Student: The target is an endolysin: MKKNFGEYPPDLAVPLVIEHEGFRGKAYLCPAGVWTIGYGHTGGVHPDDQIDMENARQVLASDLQDVQNRLIEYLNVSVTSGQFIALMSLAFNVGVRAVSMSKLLRKLNEGDEEGAADEFLDWTKAGGKELAGLVKRRREEREYFLRGY
The starting minibinder is: EKVFTAEDGIFTLYVKEEKEKEEDGSIDVDVGPGDSEDIDENAQIFPAVLVWDKEKKEWALEVFHRGKSYEFTNVKRSDDGKYLTAKPAKLIQ

Backbone model:
Amino acid sequence: MKKNFGEYPPDLAVPLVIEHEGFRGKAYLCPAGVWTIGYGHTGGVHPDDQIDMENARQVLASDLQDVQNRLIEYLNVSVTSGQFIALMSLAFNVGVRAVSMSKLLRKLNEGDEEGAADEFLDWTKAGGKELAGLVKRRREEREYFLRGY
Amino acid sequence: EKVFTAEDGIFTLYVKEEKEKEEDGSIDVDVGPGDSEDIDENAQIFPAVLVWDKEKKEWALEVFHRGKSYEFTNVKRSDDGKYLTAKPAKLIQ
Repeated sequence: MKKNFGEYPPDLAVPLVIEHEGFRGKAYLCPAGVWTIGYGHTGGVHPDDQIDMENARQVLASDLQDVQNRLIEYLNVSVTSGQFIALMSLAFNVGVRAVSMSKLLRKLNEGDEEGAADEFLDWTKAGGKELAGLVKRRREEREYFLRGY
Repeated sequence: EKVFTAEDGIFTLYVKEEKEKEEDGSIDVDVGPGDSEDIDENAQIFPAVLVWDKEKKEWALEVFHRGKSYEFTNVKRSDDGKYLTAKPAKLIQ
């Protein structure tokens, strides 16, 4: 069953994102030098902040709502819940702007769902090298996308 | 968006998992924040790669985060192998 991208609750994407993002209960500096906490949250984080897993999950759901709001305008087609989850996980990981300009999204909007699914496998590199951690994540996201959930 | 420079200090990173060396000499690693007190299976990790710089004869670490890659230089490993220290150098996409 397909729905408009904005009709899905952002909480649907939380389990997949949590599986790959990891948790930190104490504030830390991410590789970009930004104070970060929980499951990758960066808004209003101070060096001595702490958060438990339950609250971090709620903050992640709020962050995913922002991802959804920013990504929705680039979707021209209805999607399955699995496609929603996969796109949300990808956009959270690589950035909404990158996904909005992607061959993946173009193929999805054109109705080429299998081609769009395969495009997840192209988001596995950093610095010109394929990273095993990204390969694992992209494959699982593609599985969600194809299953229709 | 803030980008680290060499003067921003030294990062300590925990090595959660290290793969076999590739044919080109690079090593895939999963690293996390260097606070060892809470390193467990759920800990925050960043996919990364160790790359040998033949010109400078030193290791660089390239860390993927949120769609971008960050290079760290002057990479050193602790005696027990569990930690890396490095200086942030630049955003490399």

Tutor: All structures and effects on binding described here come from computer prediction, not laboratory testing.

Student: What happens on changing the binder's asparagine 42 to aspartate, glutamine 44 to asparagine and arginine 66 to lysine?

Tutor: Asn42 hydrogen-bonds to target Phe23, Gln44 to Glu21, Phe23 and Tyr28, and Arg66 to Gly40. This mutant is expected to reduce affinity. It cannot be placed reliably, so contacts offer no explanation.

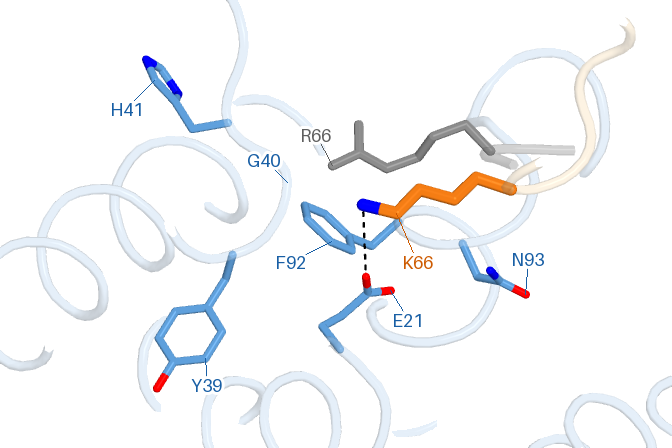
Arginine 66 to lysine (old gray, new orange) near target Gly40 and Phe92 (blue). The close-ups each come from a single predicted structure, whose polar contacts are dashed; a bond that most other predictions lack is treated as absent in the text.

Student: And tyrosine 14 to leucine, glutamine 44 to asparagine and tyrosine 70 to phenylalanine?

Tutor: Tyr14 has no stable contact, Gln44 makes those bonds, and Tyr70 touches target Pro31 and Ala32. It is a predicted loss, with uncertain placement. Both mutants share Asn44, but neither isolates it.

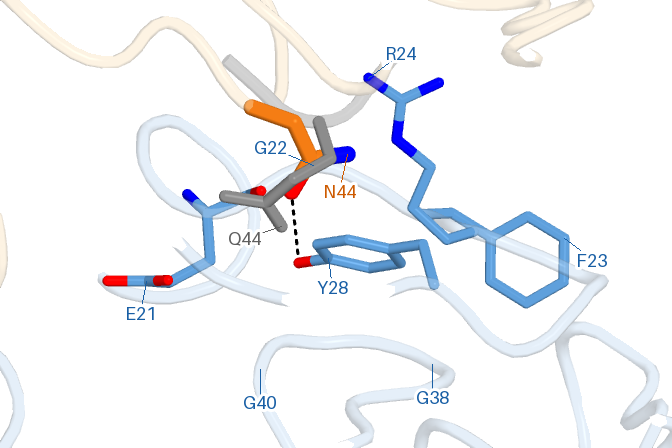
Glutamine 44 to asparagine near target Glu21, Phe23 and Tyr28.

Student: What about aspartate 28 to glutamate with glutamate 62 to arginine?

Tutor: Asp28 hydrogen-bonds to target Ala132, while Glu62 grazes Ala126 and Gly127. A large predicted gain makes this the current lead. Glu28 keeps the bond and reaches target Leu131, and Arg62 bonds to Gly127's backbone. Longer reach may help at either position.

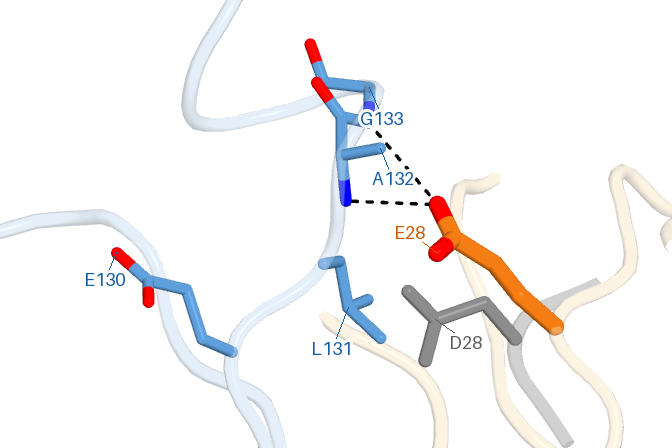
Aspartate 28 to glutamate near target Leu131 and Ala132.

Student: Phenylalanine 64 to alanine?

Tutor: Phe64 rests against target Asn93 and Leu134. The change is predicted to be harmless, but is not kept. Ala64 touches target Ala126 and Leu134, suggesting the ring is dispensable.

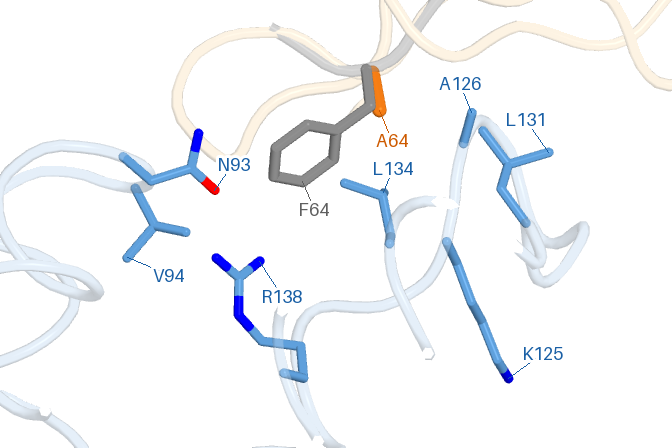
Phenylalanine 64 to alanine near target Asn93, Ala126 and Leu134.

Student: Threonine 5 to valine, glutamate 28 to aspartate and aspartate 38 to alanine?

Tutor: Only Glu28 steadily contacts the target, at Leu131 and Ala132. The mutant underperforms in silico. Val5 and Ala38 reach target Tyr28 and Arg24, but Asp28 loses Leu131 and the hydrogen bond, which may outweigh those additions.

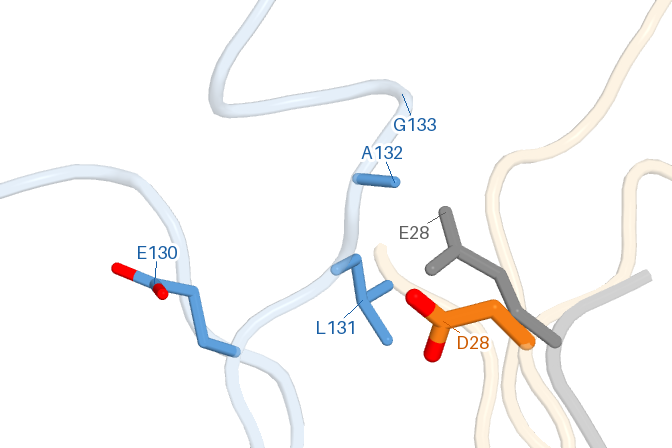
Glutamate 28 to aspartate near target Leu131 and Ala132.

Student: How about phenylalanine 46 to leucine with arginine 66 to leucine?

Tutor: Phe46 lies against target Tyr28 and Pro31, and Arg66 bonds to Gly40's backbone. The pair is computed to be strongly unfavorable. No dependable arrangement emerges; losing either the ring or the hydrogen bond could be responsible.

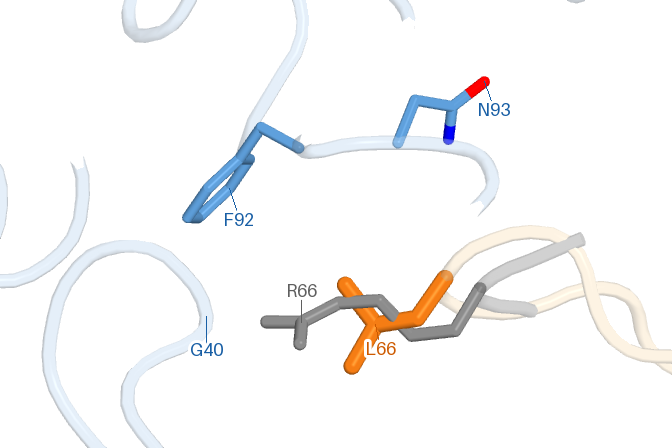
Arginine 66 to leucine near target Gly40 and Phe92.

Student: Glutamate 37 to aspartate with glycine 67 to alanine?

Tutor: Glu37 has no regular partner, while Gly67 shares a backbone hydrogen bond with target Asn93. This is predicted to be harmful. Ala67 touches target Val94 but loses that bond, perhaps because its methyl group displaces the loop.

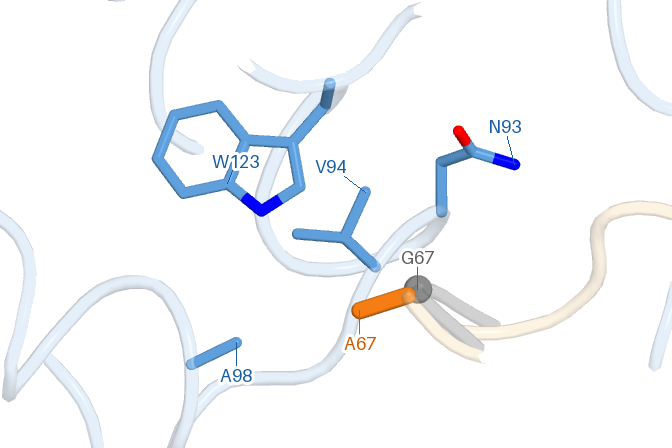
Glycine 67 to alanine near target Asn93 and Val94.

Student: Glutamine 44 to valine?

Tutor: In the current lead, this loop residue bonds to target Glu21 and Phe23 and touches Tyr28. Valine is expected to enhance affinity and is carried forward. It nestles against target Phe23, Arg24 and Tyr28, so compact nonpolar packing apparently suits this patch better than an amide.

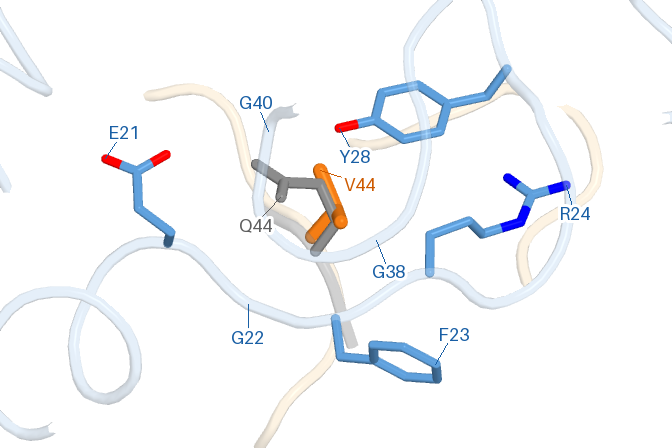
Glutamine 44 to valine near target Phe23, Arg24 and Tyr28.

Student: Phenylalanine 11 to tyrosine, glutamate 28 to glutamine and proline 33 to asparagine?

Tutor: Phe11 meets target Leu29, Glu28 meets Leu131 and Ala132, and Pro33 meets Arg24 and Tyr28. The predicted loss is large. Without a trustworthy model of the complex, the cause remains open.

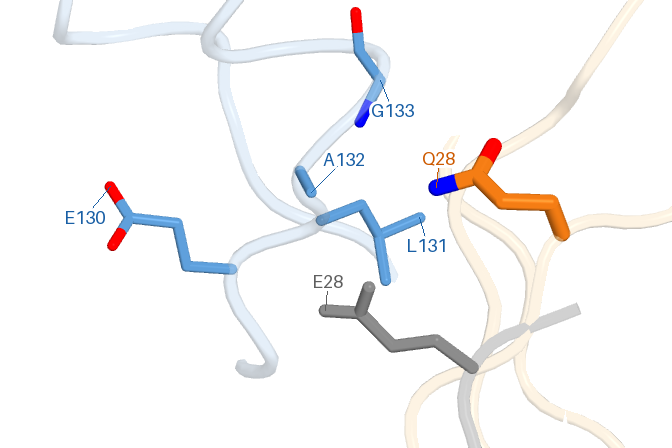
Glutamate 28 to glutamine, overlaid on the earlier pose, near target Leu131 and Ala132.

Student: What does tyrosine 70 to glutamine do?

Tutor: Tyr70, on a strand, leans on target Ala32. The change is expected to reduce affinity sharply. Gln70 touches target Pro31 instead; a flexible polar chain probably covers this nonpolar spot less well than a ring.

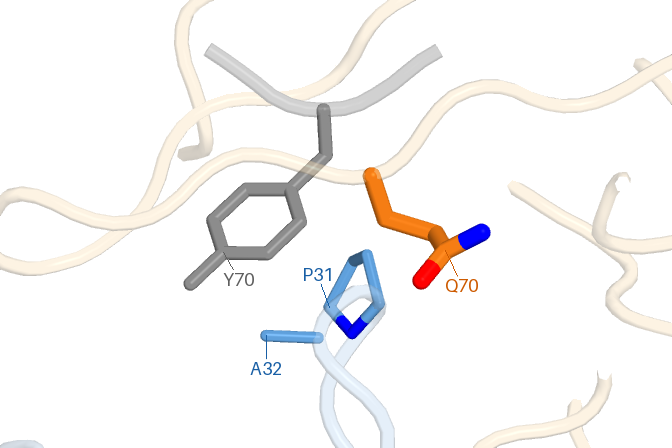
Tyrosine 70 to glutamine near target Pro31 and Ala32.

Student: Valine 3 to tryptophan, proline 47 to serine and glutamine 93 to arginine?

Tutor: Val3 lacks lasting contacts, Pro47 touches target Leu134, and Gln93 brushes Gly127 and Gly128. The combination is computed to be unfavorable. Trp3 adds target Leu29 and Ser47 adds Leu131, while Arg93 finds no partner. These contacts do not explain the loss.

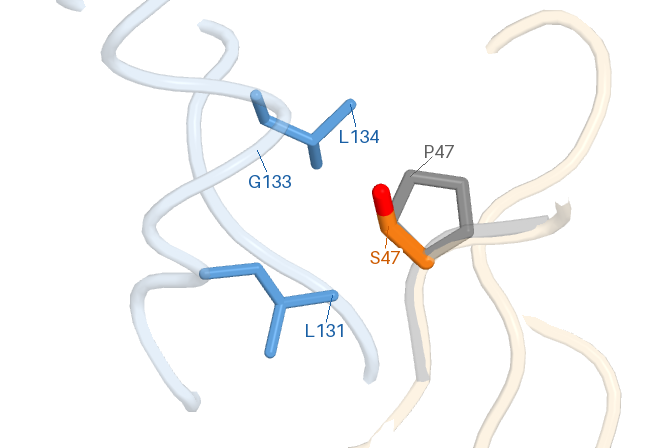
Proline 47 to serine near target Leu131 and Leu134.

Student: Valine 44 to isoleucine with phenylalanine 46 to methionine?

Tutor: Val44 contacts target Phe23, Arg24 and Tyr28, and Phe46 spans Tyr28 and Pro31. This mutant badly underperforms in silico. Ile44 adds target Gly22, but Met46 loses Tyr28. Lost aromatic packing is a plausible cause, though isoleucine's bulk could contribute.

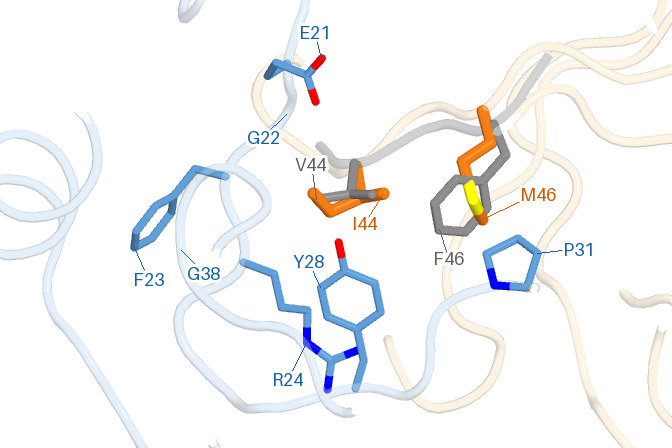
Valine 44 to isoleucine and phenylalanine 46 to methionine near target Phe23, Tyr28 and Pro31.

Student: Alanine 48 to tyrosine, valine 63 to glutamate and phenylalanine 72 to valine?

Tutor: Ala48 skims target Leu131, while Val63 and Phe72 press against Pro31. Together the changes are predicted to be very harmful. The placement is unreliable, but putting a charge beside that nonpolar proline could be costly.

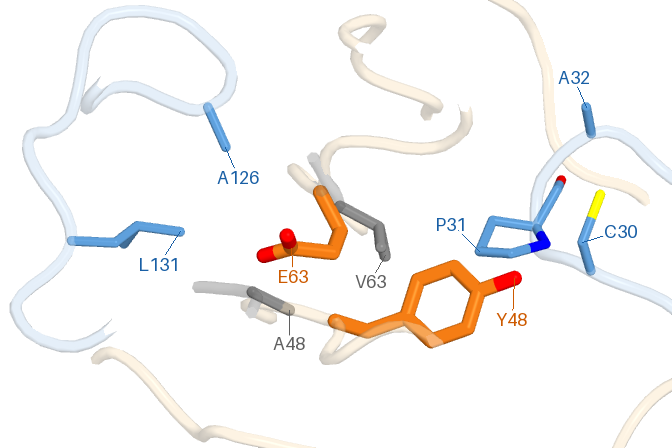
Valine 63 to glutamate and alanine 48 to tyrosine, overlaid on the earlier pose, near target Pro31 and Leu131.

Student: Phenylalanine 64 to asparagine?

Tutor: Phe64 now touches target Leu134. The change is computed to be neutral, and the current lead stays. Asn64 contacts target Ala126 and Leu134 and bonds to Lys125's backbone, possibly offsetting contacts lost by binder Phe4 and Gly67.

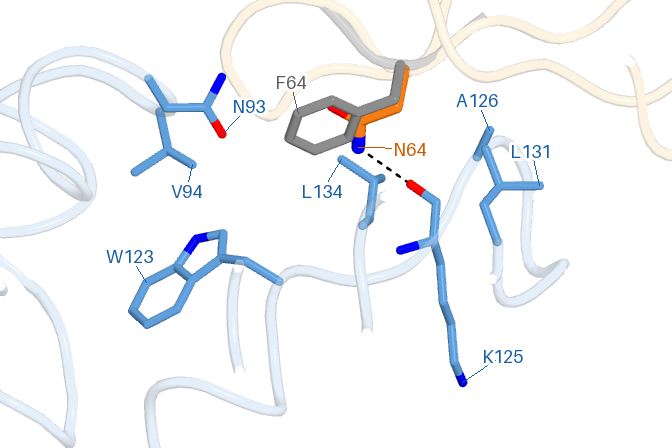
Phenylalanine 64 to asparagine near target Lys125, Ala126 and Leu134.

Student: Proline 47 to leucine, valine 49 to arginine and tyrosine 70 to tryptophan?

Tutor: Pro47 touches target Leu134, Val49 touches Lys129 and Leu131, and Tyr70 touches Ala32. This mutant outperforms the current lead in silico and replaces it. Leu47 covers target Gly133 and Leu134, and Trp70 covers Pro31 and Ala32. Arg49 bonds to target Glu130's backbone, though it sits near the likewise positive Lys129. Binder Glu22 gains a salt bridge to that lysine, while Arg62 loses its hydrogen bond. Broader packing may help, but no single change can be credited.

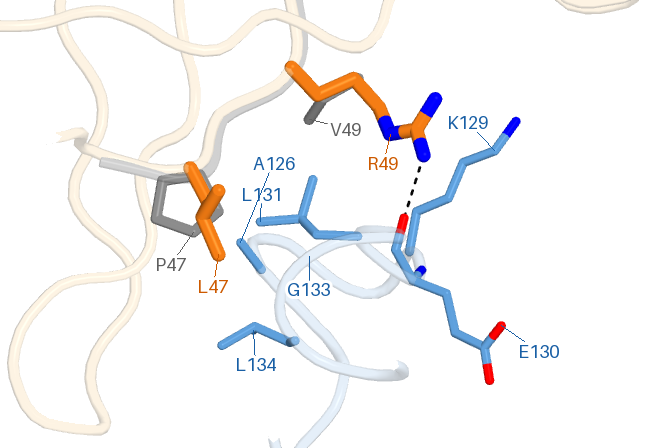
Valine 49 to arginine and proline 47 to leucine near target Lys129, Glu130 and Leu134.

Student: Which design is best overall?

Tutor: That one, with a large predicted gain over the start. It carries Glu28, Val44, Leu47, Arg49, Arg62 and Trp70: EKVFTAEDGIFTLYVKEEKEKEEDGSIEVDVGPGDSEDIDENAVIFLARLVWDKEKKEWALRVFHRGKSWEFTNVKRSDDGKYLTAKPAKLIQ

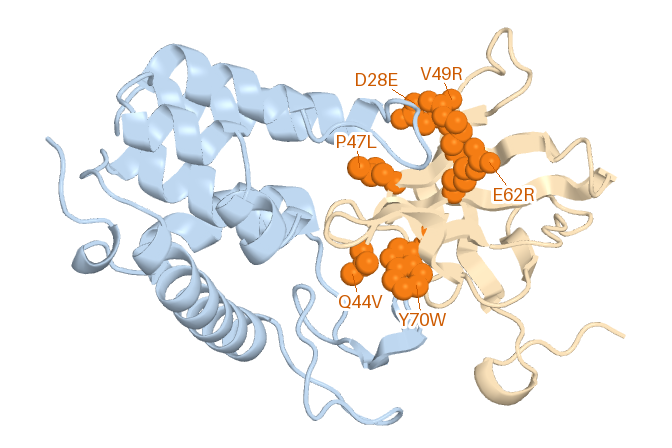
The final complex, with the target pale blue, the binder pale orange and changed side chains as orange spheres.

Student: What does this target want from a binder?

Tutor: The predictions favor nonpolar cover for target Phe23, Tyr28, Pro31 and Ala32: compact valine at binder position 44, a large aromatic at 70, and probably Phe46, Val63 and Phe72. Along target residues 127 to 134, they favor longer side chains that pack or reach the backbone, namely Glu28, Leu47, Arg49 and Arg62, with acidic residues near target Lys129, though that evidence comes from combined changes.

Binder position 64 tolerates small or polar replacements. The predictions argue against glutamine at 70 and, less certainly, against removing the ring at 46, shortening Glu28, enlarging Gly67, or placing asparagine at 44 or a charge at 63.